The target is serine O-acetyltransferase from Bacillus.

Target sequence: HILYKLDIPLMPRLMSEYAHSKTGIDIHPGAKIDTNFFIDHGTGIVIGQTSIIGKNVKIYQGVTLGALSIKNSNKYNQTEKQRHPTIEDDVTIYAGATILGGDTIIGRGTVIGGNVWVTKSIPSYSKVVNLPNIQIQSSRL

Starting binder sequence: ESDVDEFFHQARIFAQVMIQARGGGSGDAETEERFEQAMRFLKRARRTAGDDPRDLQRVFRELIRFVERLLQ

Computed backbone of the complex, before any changes:
Amino acid sequence: HILYKLDIPLMPRLMSEYAHSKTGIDIHPGAKIDTNFFIDHGTGIVIGQTSIIGKNVKIYQGVTLGALSIKNSNKYNQTEKQRHPTIEDDVTIYAGATILGGDTIIGRGTVIGGNVWVTKSIPSYSKVVNLPNIQIQSSRL
Amino acid sequence: ESDVDEFFHQARIFAQVMIQARGGGSGDAETEERFEQAMRFLKRARRTAGDDPRDLQRVFRELIRFVERLLQ
């Protein structure tokens, strides 16, 4: 029934848009998210269409699960392929982290530290941290 | 797998986002109770809803009211 298909496909988008407007959390309705998914603060989370998230995953504000379409893109198959990461069970992703790519798997029990940039798979039970190298410059002007 | 299954999957995620973001963080006992209430509502709605888009639109509107009342 054509009318049913038009109405029903719109509702997941409306739910996502309503939640986004109220919370600042942008989860694409295509994302597959398992049980016991936890959000802490949440503002600025972006979860892309083909993301796969396992059980007991916790995500803090500003985290992005995104695509890496340029380097390994097969243009003909992009719409049929997973383009966003897989987050396995018991992973925690701290604020501002960016995880990209459909071949990227964050292994079970891993902790992703704040503001890290991840484009390759991480083994299970790992801890990924960003060690920034900041420069302090005093202005005399 | 069906459009109805996708609707209720997204309704669960919607409830998680709204309740956990508004409830002051993960692990709060009151937040978990509110989420359990929302899940019971969705479970009952799933049992009684057919494939009719009007039923699913009604469920969505009721879910919004339910969640907003829980968060007051």

All structures and binding outcomes here are computed predictions, not laboratory measurements.

What do Q10S and L56F do to the starting binder, the first parent? Predicted affinity is essentially unchanged, so neither is kept. Binder Ser10 still touches target Pro12 but loses Gln10's packing and backbone hydrogen bond with target Pro29. Binder Phe56 meets target Ile8 and Met11, as leucine does.

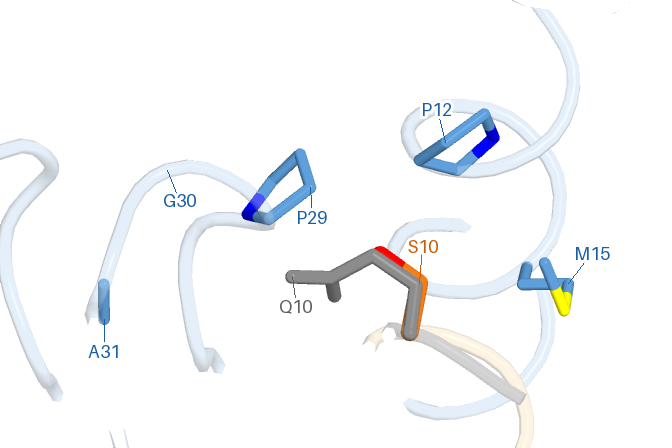
Q10S beside target Pro12 and Pro29, with the old side chain gray, the new one orange and target residues blue. Dashes in these pictures mark polar contacts in a single prediction; the text follows the consensus of the predictions, so the two can differ.

How does a candidate with F7H, I13E, L56T and F60E fare? Predicted affinity decreases sharply, and the candidate cannot be placed reliably. The original side chains cover target Ile8, Met11, Leu14, Met15, Ile27 and Ile33. Polar and charged replacements probably suit this hydrophobic surface poorly, since burying them costs favorable interactions with water.

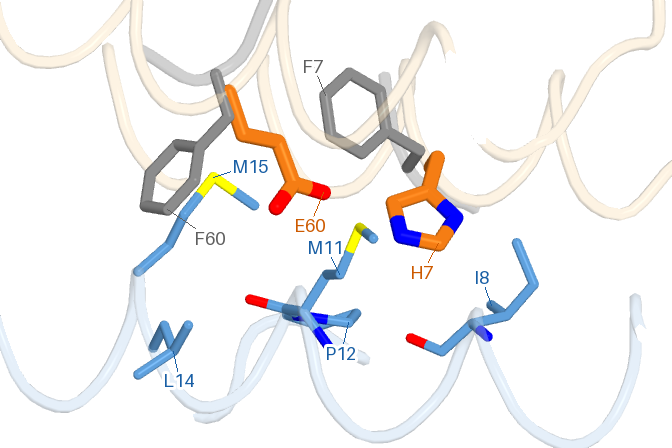
F60E and F7H near target Met11, Leu14 and Met15.

What follows from D3F, E6K, F7K and H9F? There is a large decrease in predicted affinity, with no dependable binding mode. In the parent, Phe7 lies against target Met11 and Met15, while His9 hydrogen-bonds to the backbone of target Ala31. A charged lysine facing the methionines is a plausible cause, though it is not tested alone.

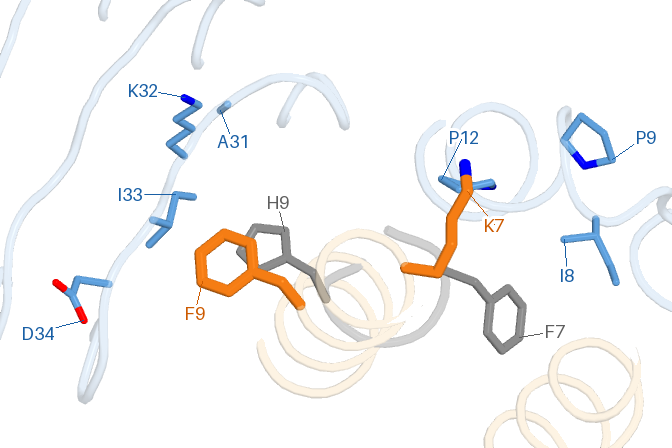
H9F and F7K with target Pro12, Ala31 and Ile33.

What about F7M by itself? Predicted affinity falls steeply, and the binder's position becomes uncertain. Methionine is hydrophobic too, so that property alone seems insufficient here. Target Met11 and Met15 may need the broad, rigid ring of binder Phe7, a shape that packs well against sulfur-containing side chains.

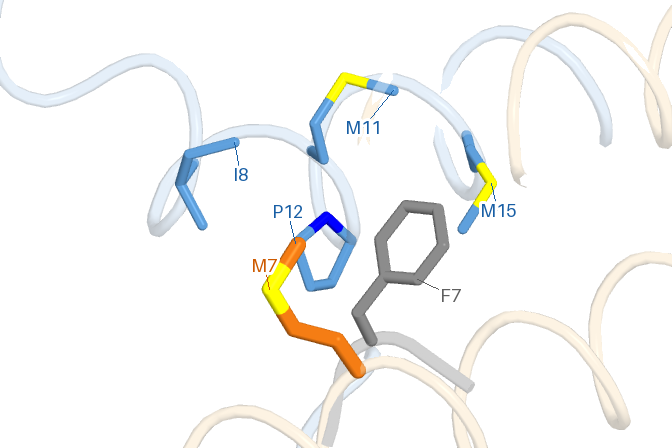
F7M beside target Met11 and Met15.

How do E32Q, D52K, P53V and I64Y compare with the parent? They decrease predicted affinity and leave the complex poorly defined. Binder Glu32 and Asp52 have no lasting target contacts, whereas Pro53 meets target Tyr4 and Ile8, and Ile64 meets target Tyr18. Disturbing either packing site could account for the loss.

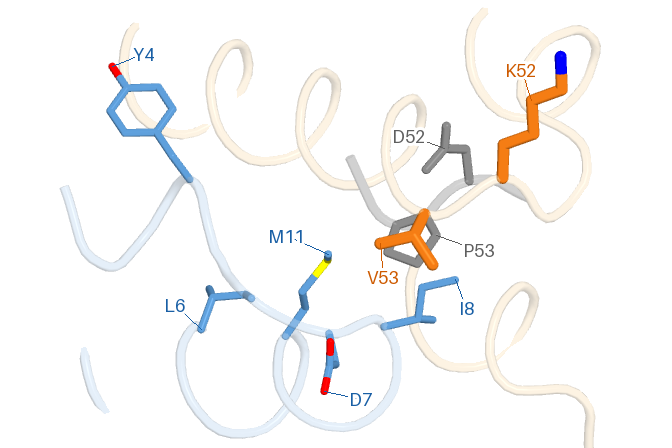
P53V and D52K near target Tyr4, Asp7 and Ile8.

What happens with D3N and Q57S? Predicted affinity stays about level, and the starting design remains the parent. Binder Asn3 preserves the contact with target Ile8, while Ser57 only grazes target Leu6 and Met11. Gln57's fuller contact with that methionine therefore seems to contribute little.

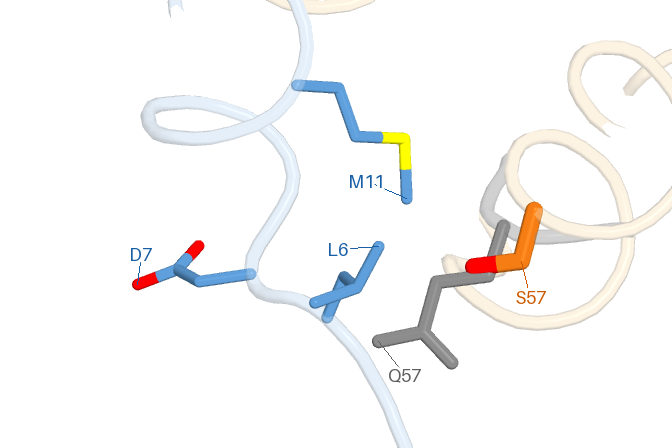
Q57S beside target Leu6 and Met11.

Where do H9V, F14M, Q20W and F60L lead? Predicted affinity drops far below the parent's, and no trustworthy placement emerges. The candidate gives up two aromatic rings that together cover target Leu14, Met15, Tyr18 and Ala19. It also replaces the binder residues that hydrogen-bond to the target backbone at Ala31 and Ile39. Any of these changes could matter.

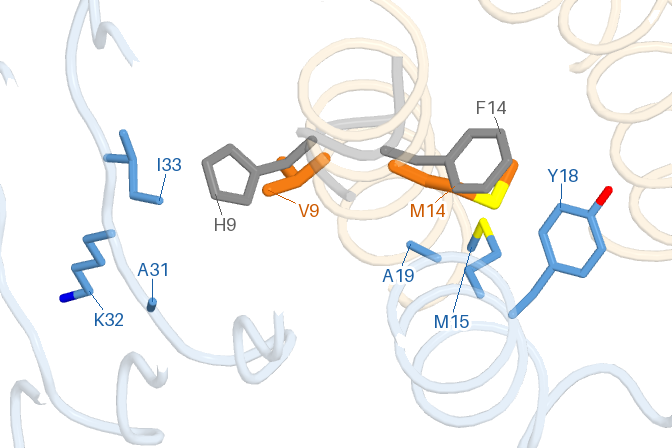
F14M and H9V with target Met15, Tyr18, Ala31 and Ile33.

What is the effect of D3P, Q10F, Q57F and F60W? Predicted affinity increases, and this candidate becomes the parent. Binder Phe10 sacrifices a backbone hydrogen bond but keeps target Pro12 and Pro29 and adds Met15, Ser16 and Ile27. Binder Trp60 extends to target Tyr18, Pro3 gains target Pro9, and Phe57 stays on target Met11. Wider nonpolar coverage probably outweighs the packing lost at binder Ala11 and Ser26, although no single substitution can be credited.

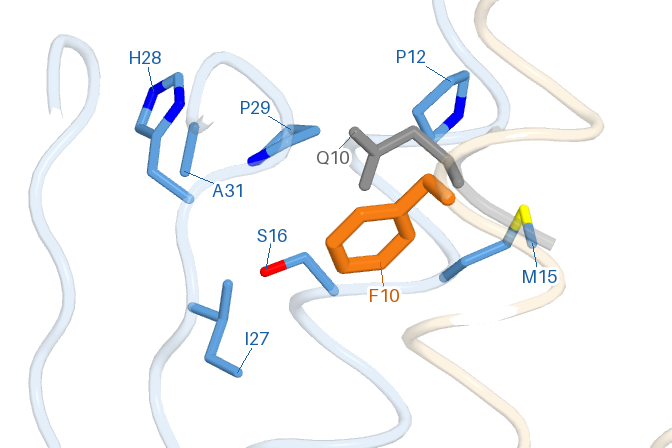
Q10F among target Pro12, Met15, Ser16, Ile27 and Pro29.

How does this parent respond to L56I? Its predicted affinity decreases greatly. Binder Ile56 still touches target Ile8 and Met11, but Trp60 loses target Tyr18 while Pro53 gains target Tyr4. Isoleucine branches closer to the backbone than leucine and may shift the binder's third helix, though the contacts do not fully explain so large a loss.

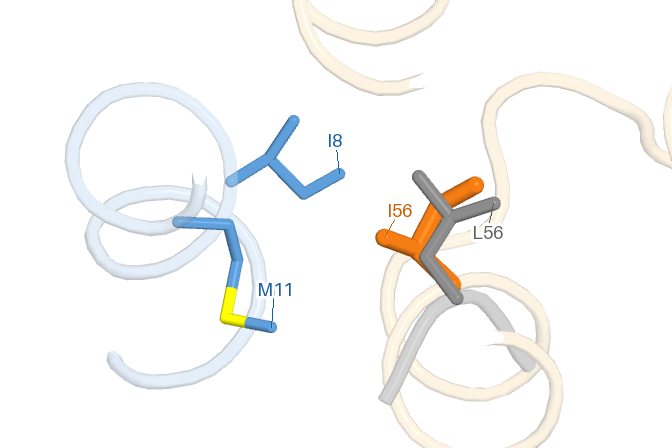
L56I beside target Ile8 and Met11.

What comes of P3L with G24R? The result is a steep decrease in predicted affinity and an unresolved binding mode. Binder Pro3 fits against target Ile8 and Pro9, while Gly24, in a loop, brushes target Asp40 and His41. Proline and glycine both have unusual backbone preferences, so either replacement might alter the local shape.

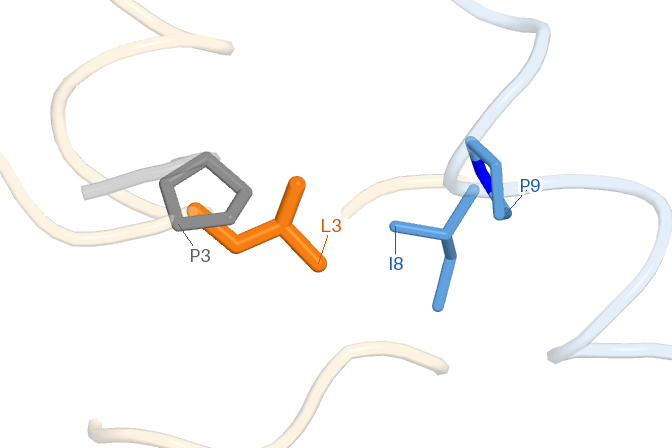
P3L beside target Ile8 and Pro9.

How do Q16A and R54E perform? Predicted affinity rises, and both are carried forward. Binder Ala16 gives up Gln16's hydrogen bond to the backbone of target Phe37, but binder Gln20 now bonds there. Binder Glu54 gains contact with target Leu3, and binder Asp51 forms a salt bridge with target Lys5. Reversing the charge at position 54 may encourage that pairing, but the two substitutions' effects cannot be separated.

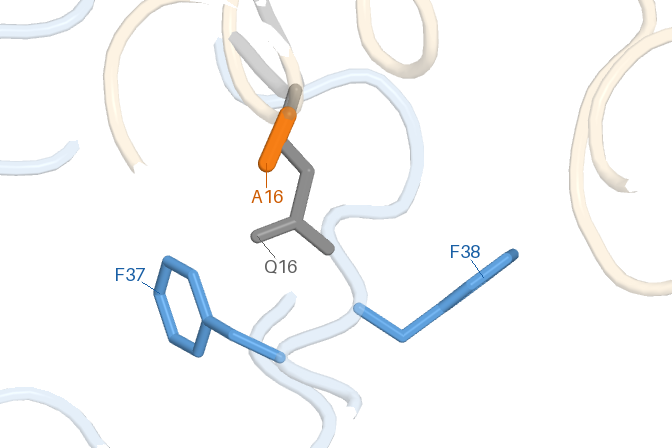
Q16A beside target Phe37 and Phe38.

What do V17K and R22L bring? Predicted affinity decreases markedly, and the binder has no reliable placement. Binder Val17 sits among target Thr23, Ile25 and Ile39, a largely nonpolar site that probably accommodates a long, charged lysine poorly. Replacing binder Arg22, which touches target Thr23, may also contribute.

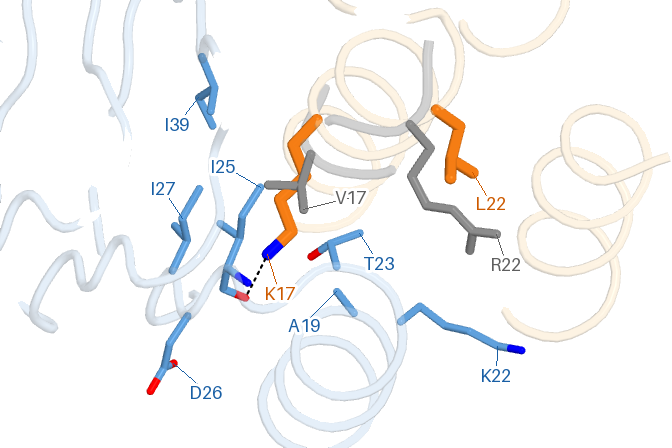
V17K and R22L near target Thr23, Ile25 and Ile39.

What if the substitutions are F10I and R22M? Predicted affinity is much lower, with the bound arrangement in doubt. Isoleucine probably cannot span the target surface from Pro12 and Met15 to Ile27 and Pro29 as binder Phe10 does. However, binder Arg22 changes too, so the blame cannot be assigned.

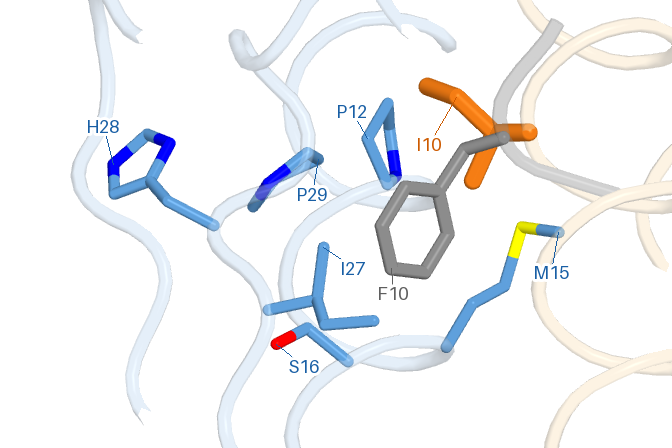
F10I among target Pro12, Met15, Ile27 and Pro29.

What does R22Y do alone? It leaves predicted affinity about the same and is not retained. Binder Tyr22 keeps the contact with target Thr23 and adds a hydrogen bond to the backbone of target Lys22, while binder Gln20 loses its bond to target Phe37. These changes may cancel, and arginine itself appears dispensable.

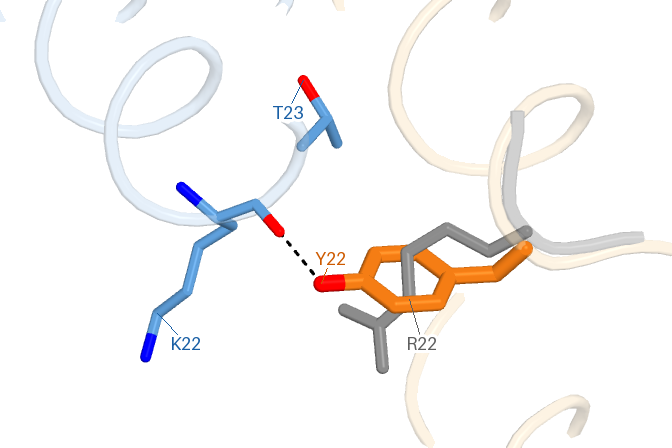
R22Y beside target Lys22 and Thr23.

How does the pair S26A and E33R fare? Predicted affinity hardly moves, so the parent stands. Binder Ser26 rests against target Phe38 and hydrogen-bonds to target Lys58, whereas alanine only skims them. Binder position 33 makes no consistent contact either way. The serine's interactions thus seem to matter little.

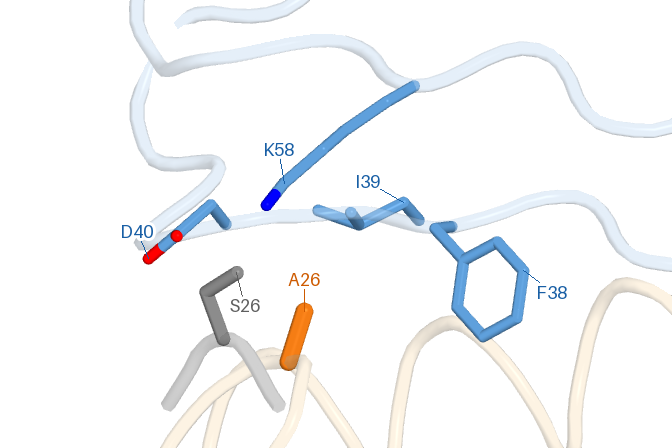
S26A near target Phe38, Asp40 and Lys58.

What results from E6F, M18F, D52E and L56R? A large decrease in predicted affinity follows, without a credible bound structure. Arginine brings charge to where binder Leu56 meets target Ile8 and Met11. A rigid phenylalanine may also fit less well than binder Met18 against target Tyr18, Ala19 and Lys22. Both are likelier causes than the changes at binder Glu6 and Asp52, which scarcely reach the target.

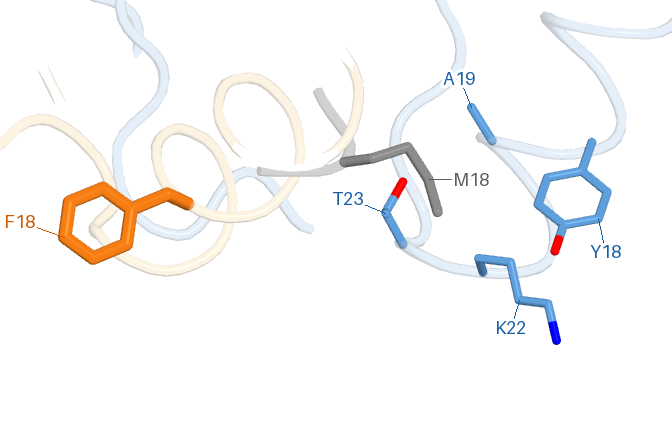
M18F laid onto the parent's pose, beside target Tyr18, Ala19 and Lys22.

What difference does F66L make? Predicted affinity increases, and the substitution joins the parent. Neither side chain makes a steady target contact. Elsewhere, binder Met18 loses target Tyr18, and binder Gln20 loses its hydrogen bond to target Ile39. The contacts do not explain the gain, though altered packing within the binder might.

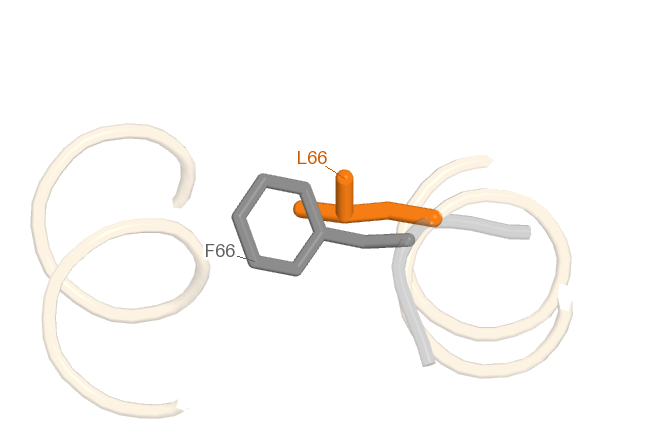
F66L, with no target residue close enough to be drawn.

How do E6K and H9A affect the binder? They increase predicted affinity, and both are kept. Binder Lys6 only brushes target Pro12, as glutamate does, and Ala9 drops His9's contact with target Lys32. Binder Met18 regains target Tyr18, while Phe10 loses target Ile27. These exchanges offer no clear explanation, but alanine may stabilize the binder's first helix.

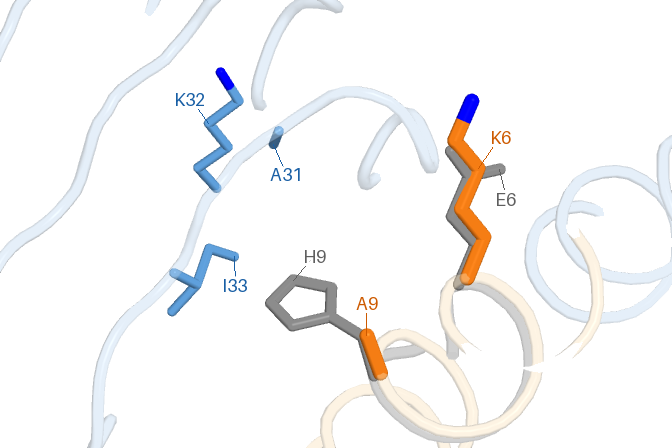
H9A and E6K with target Ala31, Lys32 and Ile33.

The best design carries D3P, E6K, H9A, Q10F, Q16A, R54E, Q57F, F60W and F66L. Its predicted affinity is far above the starting binder's, and its interface is modelled with confidence.

Final binder sequence: ESPVDKFFAFARIFAAVMIQARGGGSGDAETEERFEQAMRFLKRARRTAGDDPEDLFRVWRELIRLVERLLQ

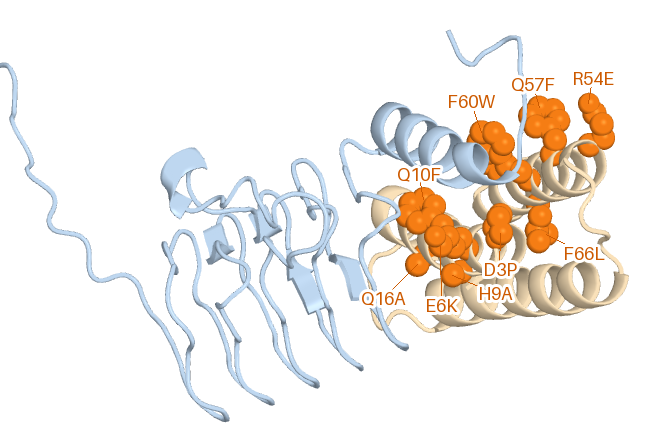
The final complex, with the target pale blue, the binder pale orange and side chains that differ from the start as orange spheres.

The predictions favor broad hydrophobic coverage of the target's helical surface from Ile8 to Thr23. Binder Phe7, Phe10, Phe14 and Trp60 surround target Met15 with aromatic rings, while binder Pro3, Leu56 and Phe57 together cover target Ile8 and Met11. Farther along, binder Ile13, Val17 and Met18 supply nonaromatic, nonpolar packing. Polar residues fit where they can reach the target backbone, as binder Arg12 does at target Ile33 and Asp34, and binder Gln20 at target Phe37.

Shape appears to matter as well as hydrophobicity, since F7M and L56I each sharply decrease predicted affinity on their own. The predictions also disfavor candidates with charge at binder positions 7, 13, 17, 56 or 60, although that evidence comes from combined substitutions. Alanine serves at binder positions 9 and 16, and an added hydrogen bond at the edge of the interface does not necessarily increase predicted affinity.